Side-chain swaps in a minibinder against an ATP synthase subunit

The target was the ATP synthase F1 complex delta/epsilon subunit N-terminal domain-containing protein from Bacteroidota.

Target sequence, possibly a single domain: MKITVLTPEKEIFRGNVTSTKLPGVDGKFQILNQHGPLVAALASGSVQIVTGEGDFSYWNAKENAIQVANEVGKQIQFNISTGFVEVLNNEISLLVQGYSSL

Starting binder: DRLRLDRRDAEFRRFTLDELDVDGNRVTLPGGYVVTVPAGARVRAVHVFPSDDDFFYLVAEDEDGRFVAMLRYRFAR

Modelled complex:
Amino acid sequence: MKITVLTPEKEIFRGNVTSTKLPGVDGKFQILNQHGPLVAALASGSVQIVTGEGDFSYWNAKENAIQVANEVGKQIQFNISTGFVEVLNNEISLLVQGYSSL
Amino acid sequence: DRLRLDRRDAEFRRFTLDELDVDGNRVTLPGGYVVTVPAGARVRAVHVFPSDDDFFYLVAEDEDGRFVAMLRYRFAR
Repeated sequence: MKITVLTPEKEIFRGNVTSTKLPGVDGKFQILNQHGPLVAALASGSVQIVTGEGDFSYWNAKENAIQVANEVGKQIQFNISTGFVEVLNNEISLLVQGYSSL
Repeated sequence: DRLRLDRRDAEFRRFTLDELDVDGNRVTLPGGYVVTVPAGARVRAVHVFPSDDDFFYLVAEDEDGRFVAMLRYRFAR
């Protein structure tokens, strides 16, 4: 399952994931592989991604650049203030504002 | 008024109230794109999130900074 994480300014993550935990407006929920279609609003809270097979790209704020890594099973966590998620065709589009790394 | 569809060349855009035509819960952007928001929402901005080759997302933001609507849109030819 592939995720793309976008802010209003840029893409901050793209890659395969095995788990995505999200702060839904009605509570936390998790997206795993082959999740059915979904559109949901997100509240303030933390996002947790577990990386899958292959390369992923991420925004490295210290280097002010997109970096590429390949670390299977890496746990990536960050905070958001609001957002939306769409799951369709085994792809996750995560649109967020108020991004901050933990 | 066409938006580029390429994640590296994509145009991340923010439209503010001065650029939007608000009619009830329908918010129209330059170029004629429409976002329908929940009744009672007070929109202050609409964001363009470019995605894959063919489409982009429009996301409405209310006066409190919350995202209140999201629509996927295909680029016009």

None of these binders was made or assayed, so every structure and binding effect is a prediction.

1. Y57H was predicted to improve binding. In the binder's sixth strand, tyrosine had hydrogen-bonded to target E86 and S93 and rested against L95. Histidine kept the E86 bond and the L95 contact but let go of S93. Elsewhere, the backbone of binder S51 gained a hydrogen bond to target R14, and binder M70 met E86. The smaller ring may have let the surfaces settle together while still offering the carboxylate a partner. This mutant became the working design.

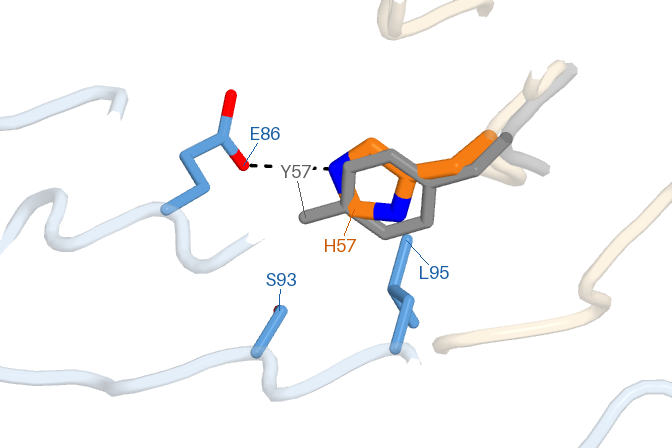
Y57H beside target E86, S93 and L95, with the old side chain in gray, the new one in orange and target residues in blue. Only one of the repeated predictions is pictured each time, with dashes for its possible hydrogen bonds; only those that persist from model to model count as bonds in the text.

2. F12Y+F49I caused a large predicted loss. Binder F12, in a loop, had lain along target L6 through K10, while F49, in the fifth strand, covered L6, T7, P8 and L95. The mutant could not be placed reliably on the target. An added hydroxyl or the exchange of a flat ring for a branched chain could have disturbed this shared patch around P8, and neither swap was kept.

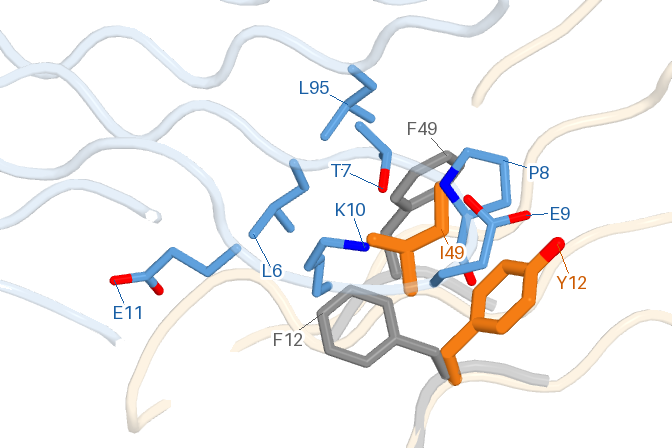
F12Y+F49I laid onto the earlier design's pose, near target L6 through E11 and L95.

3. F49Y+R72F was predicted to be strongly deleterious. The model gave no dependable binding arrangement. Tyrosine brought a hydroxyl to the largely nonpolar site of binder F49, and phenylalanine could not replace the salt bridge from R72, in the binder's seventh strand, to target E86. Either change could account for the result, and both were dropped.

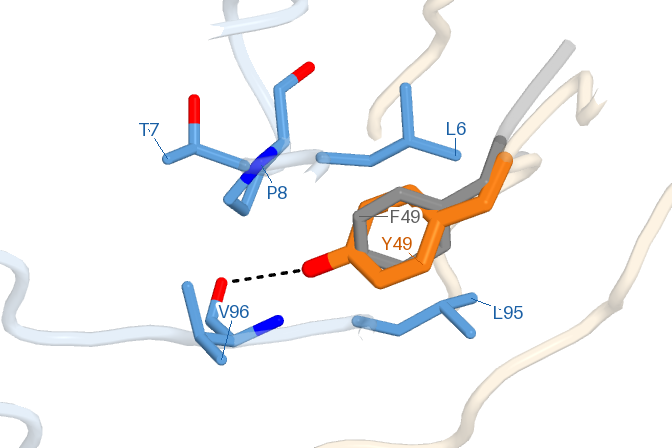
F49Y with target L6, T7, P8, L95 and V96.

4. With V48L+F75Y, the modelled interaction got stronger. Neither binder position, 48 in the fifth strand or 75 in a loop, touched the target steadily before or after. A hydrogen bond did appear between binder E61 and target Q97. Any benefit was presumably indirect, perhaps through the binder's own packing, and cannot be assigned to one swap. Both entered the working design.

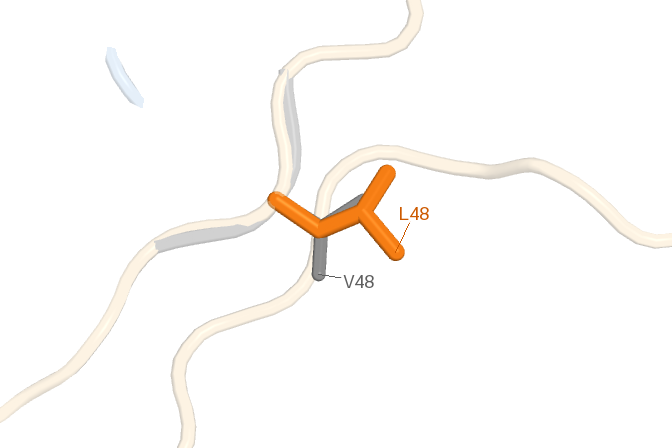
V48L, with no target residue close enough to be drawn.

5. R2E was predicted to be neutral. This loop position near the binder's N-terminus had no lasting contact with the target as either arginine or glutamate, which probably explains why reversing its charge mattered so little. The working design kept R2.

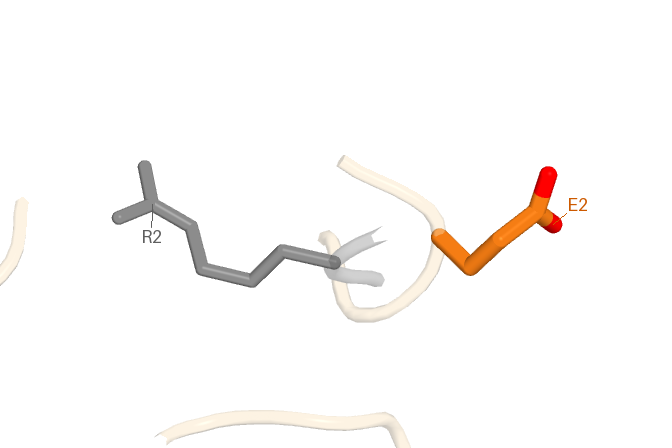
R2E, with no target residue near enough to show.

6. F12W+F49R was predicted to impair binding severely. The two binder phenylalanines had enclosed target L6 and P8, and without them no trustworthy complex emerged. Tryptophan needs more room, and arginine would bring a charge against nonpolar L6 and L95. Both are plausible costs, and the pair was discarded.

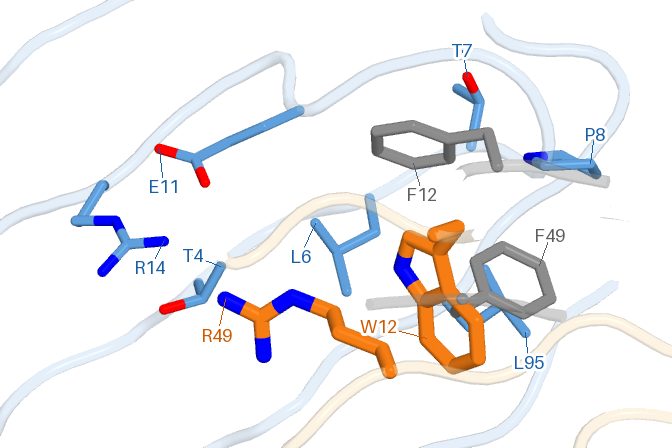
F12W+F49R among target residues including L6, T7, P8, E11 and L95.

7. The modelled interface deteriorated sharply with F67H+M70L. Binder F67, in a loop, had spread across target T82 through F84 and L95 through Q97, its backbone hydrogen-bonding to T82. M70, in the seventh strand, had touched V39, F84, E86 and L95. The mutant's position on the target was uncertain. Histidine is smaller and more polar than phenylalanine, and leucine is less pliable than methionine, so either may have fitted this hydrophobic surface poorly. Neither was retained.

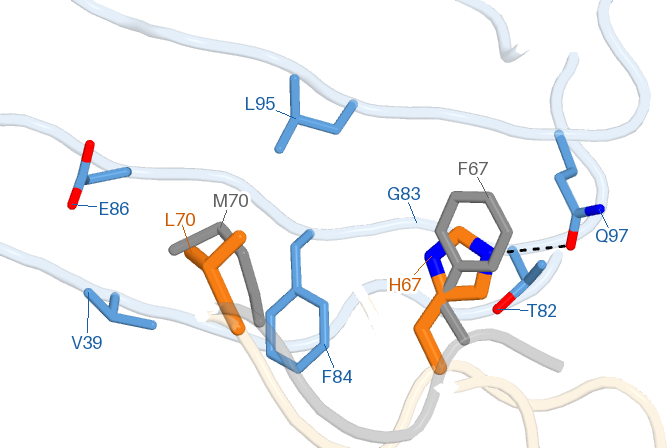
F67H+M70L facing target V39, T82, G83, F84, E86, L95 and Q97.

8. F55Y+G65A produced a large predicted loss. Binder F55, in the sixth strand, had only grazed target E86 and S93, and tyrosine made no steady contact. In the binder's loop, the G65 backbone had hydrogen-bonded to target Q97, whereas alanine merely brushed T82 and Q97. Binder F12 also lost touch with target P8. Glycine permits backbone shapes that alanine resists, which may explain the missing bond, though F55Y could have contributed to the result. The working design stayed unchanged.

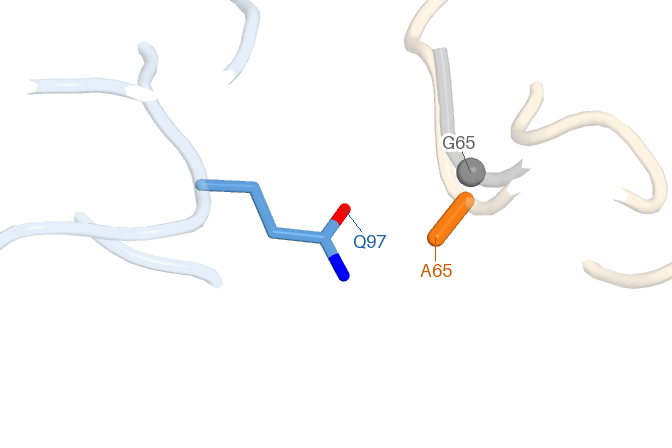
G65A next to target Q97.

9. F12Q+F49M was predicted to be highly deleterious. Binder Q12 hydrogen-bonded to the backbone of target T7 and P8, but of the phenylalanine's packing it kept only the contact with K10. M49 reached the same residues as F49. Binder F67 gained contact with P8, while E61 lost its bond to target Q97. The new hydrogen bonds apparently did not make up for what the two rings had supplied, and the mutant was set aside.

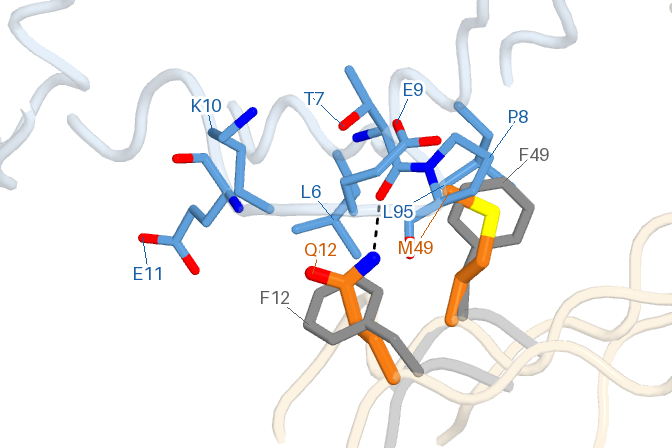
F12Q+F49M alongside target L6 through E11 and L95.

10. S51A was predicted to impair binding. The serine, in a binder loop, had only glancing contacts with target T4, L6, R14, S93 and L95 in the working design. Alanine showed a backbone hydrogen bond to R14, so the contacts do not explain the loss. The hydroxyl may have helped shape or hydrate the loop, and S51 stayed.

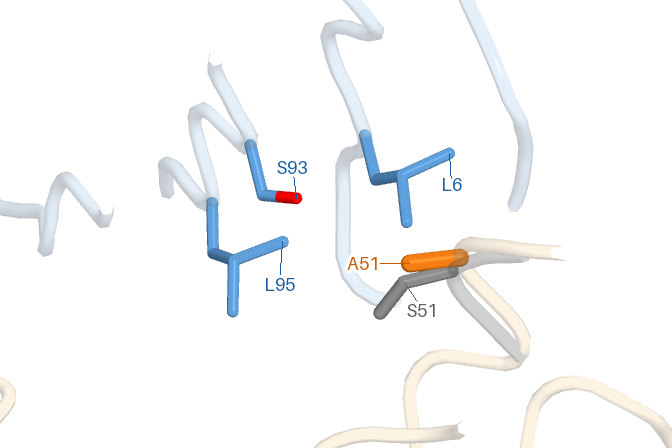
S51A near target L6, S93 and L95.

11. With S51A+F67I, the modelled interaction got much weaker. No reliable complex was found. S51A had already been unfavorable alone, and isoleucine at binder position 67 additionally removed the ring lying across target G83, F84 and V96. The larger loss suggests that the second swap added a cost of its own. Both were left behind.

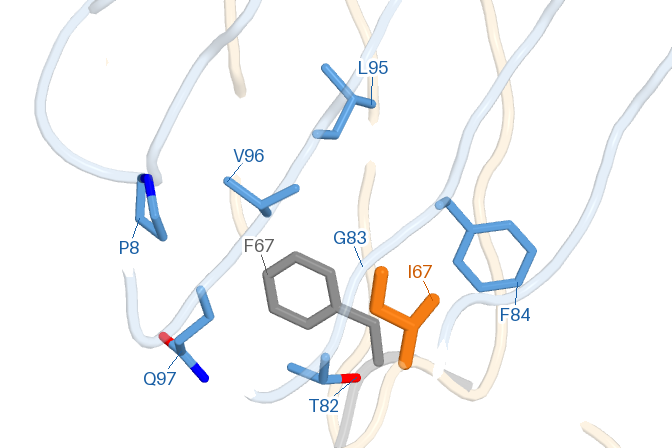
F67I laid onto the earlier design's pose, with target P8, T82 through F84 and L95 through Q97.

12. A69V+M70E was predicted to impair binding greatly. In the binder's seventh strand, valine skimmed target F84 just as alanine had. Glutamate at 70 kept methionine's contact with F84, lost V39 and L95, and placed a negative charge near target E86. The hydrogen bonds from binder H57 to E86 and from binder E61 to Q97 also vanished. Charge repulsion and lost hydrophobic cover are the likeliest causes, although M70E was not tested alone. The pair was rejected.

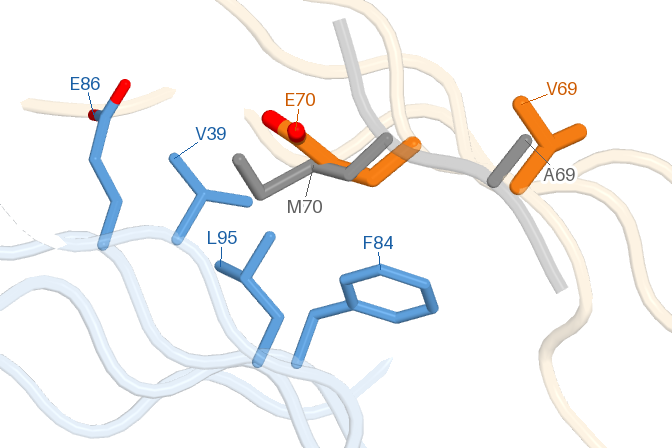
M70E+A69V with target V39, F84, E86 and L95.

13. F49Y+A69Q brought a large predicted loss. The binder shifted on the target, so that Y49 met V39 instead of L6, T7, P8 and L95. Binder Q69 lay against target F84, which alanine had scarcely reached. The hydroxyl at 49 may have been unwelcome in the original site, or glutamine may have favored the displaced arrangement. Neither swap was carried forward.

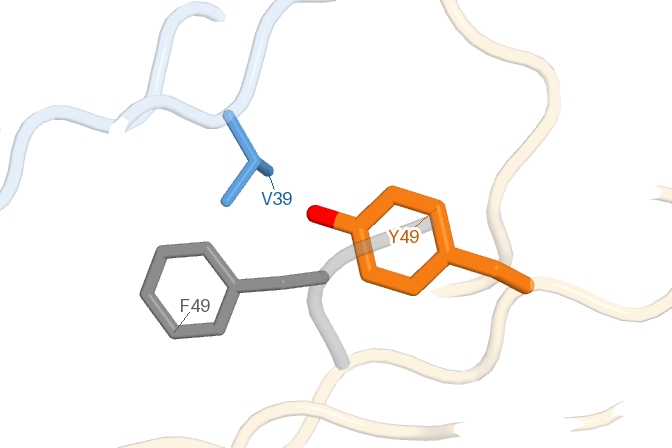
F49Y near target V39, with the old binder laid onto the new pose.

14. The modelled interface deteriorated markedly with F49L+V59L. Binder L49 kept the phenylalanine's partners. In the sixth strand, L59 pressed against target F84 and L95, where valine had only brushed L95. However, binder E61 and G65 both lost their hydrogen bonds to target Q97, and binder F67 gained P8 but lost L95. Extra bulk at 59 may have displaced the neighboring loop, or leucine may have filled the site at 49 less well. The working design kept F49 and V59.

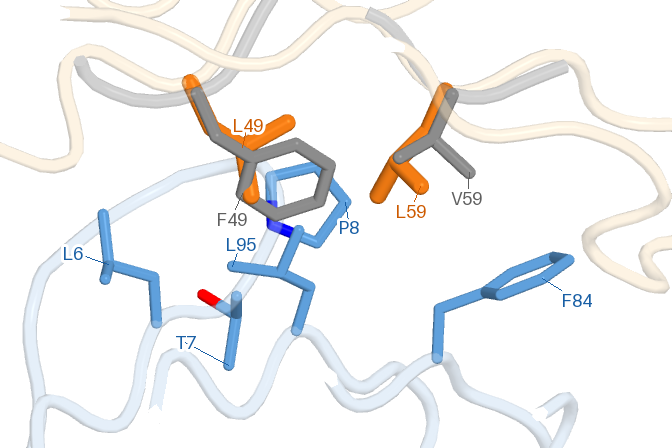
F49L+V59L against target L6, T7, P8, F84 and L95.

15. E61T was predicted to be strongly deleterious. The glutamate, in the binder's sixth strand, had hydrogen-bonded to target Q97, and with threonine the binder could not be positioned with any certainty. The shorter, uncharged side chain probably could not reach Q97, though it might also have unsettled the adjoining loop. E61 was retained.

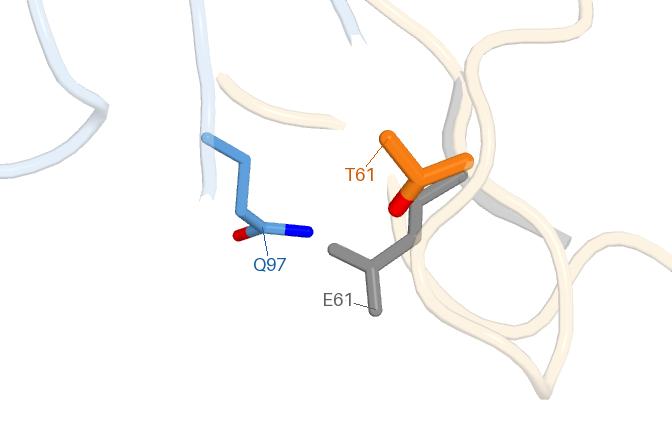
E61T laid onto the earlier design's pose, beside target Q97.

16. D52S+A69W was predicted to be beneficial. Binder D52, in a loop, had held a negative charge close to target E91, while serine made no steady contact. Tryptophan at 69, despite its size, touched target F84 as lightly as alanine had. Relief of repulsion is the more visible explanation, but a contribution from tryptophan cannot be excluded. Both swaps joined the working design.

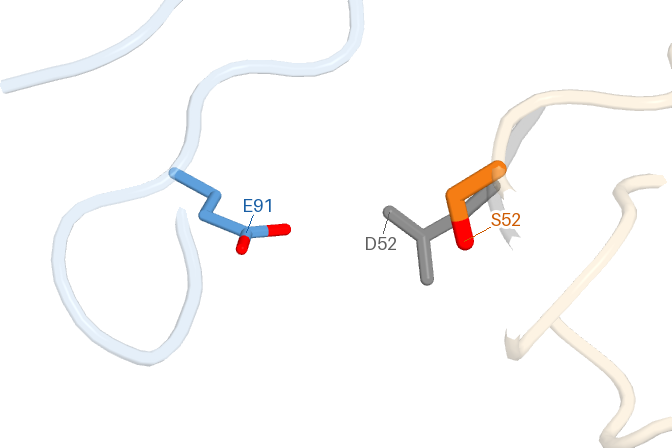
D52S near target E91.

17. With H57Y+W69A, the modelled interaction became far weaker. Both swaps restored starting residues. Binder Y57 regained its hydrogen bond to target S93, and A69 still only grazed F84. Meanwhile, binder M70 lost its packing against target E86, and binder R72 lost its packing against E86 and L88. This fits the idea from the first mutant that histidine lets its neighbors settle closer, although removing tryptophan may also have mattered. H57 and W69 stayed.

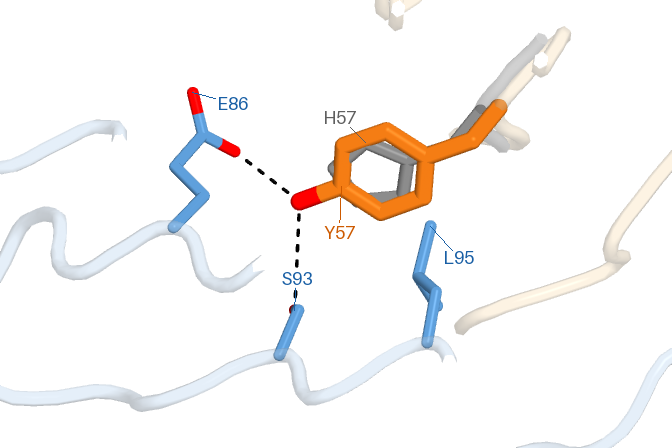
H57Y with target E86, S93 and L95.

18. F12E+V34T gave a large predicted loss. Glutamate at binder position 12 gave up all of the ring's contacts with target L6, P8, E9 and K10. Position 34, in the binder's fourth strand, stayed clear of the target with either residue. Binder H57 gained packing against target E86, but the backbone bonds from binder S51 to target R14 and from G65 to Q97 disappeared, as did F67's contact with L95. A carboxylate probably suited the proline and nearby glutamates of the target's loop poorly, though V34T may have affected the binder's fold. Both swaps were dropped.

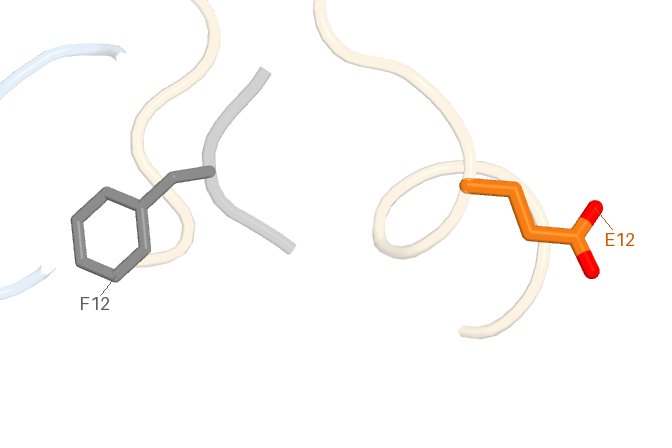
F12E, with the old binder laid onto the new pose and no target residue close enough to be drawn.

19. F67I was predicted to impair binding severely. Even as a lone swap, it left no convincing bound arrangement. Isoleucine is hydrophobic too, so the result suggests that the target surface around G83, F84 and V96 needed the broad, flat shape of binder F67. The working design kept its phenylalanine.

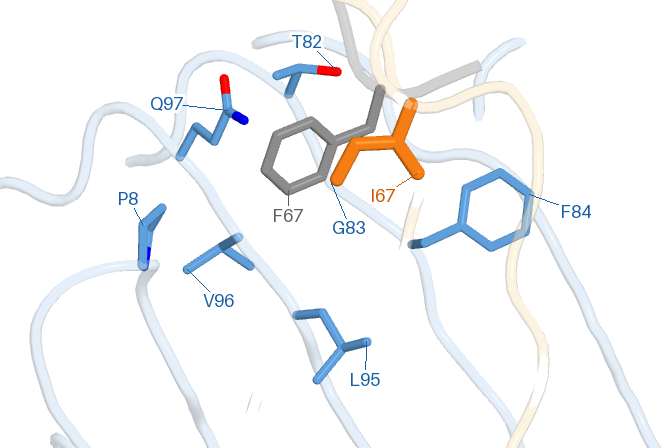
F67I with target P8, T82 through F84 and L95 through Q97.

The best design overall was mutant 16, which carried V48L+D52S+Y57H+A69W+F75Y. Its complex was modelled with confidence, and it was predicted to bind far better than the starting binder.

Final binder: DRLRLDRRDAEFRRFTLDELDVDGNRVTLPGGYVVTVPAGARVRAVHLFPSSDDFFHLVAEDEDGRFVWMLRYRYAR

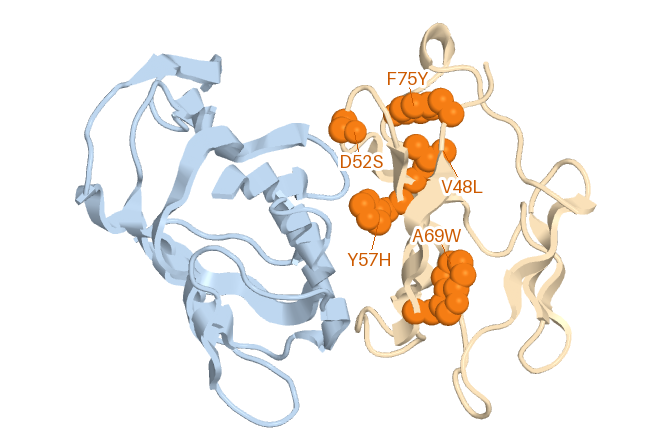
The whole final complex, with the target in pale blue, the binder in pale orange and side chains that differ from the start as orange spheres.

The predictions favored a binder that covered the target's nonpolar surface with F12 and F49 around L6 and P8, F67 across T82 through F84 and L95 through Q97, and M70 against V39, F84 and L95. The case for phenylalanine was clearest at 67. Positions 12, 49 and 70 were changed only in pairs of swaps, but every such mutant brought a large predicted loss.

On the polar side, the models favored histidine over tyrosine at binder position 57, hydrogen-bonding to target E86, and retained the R72 salt bridge to the same residue. Binder S51 and G65 supplied backbone bonds to target R14 and Q97, and serine was preferred to alanine at 51. Glutamate was preferred to threonine at 61, although its bond to Q97 was not among the final model's steady contacts.

The predictions argued against negative charge near target E86 or E91, against polar or charged replacements on the hydrophobic patch, and against trading the binder's interface rings for aliphatic chains. They also favored keeping L48, W69 and Y75, which made little or no contact with the target and whose separate contributions remained unresolved.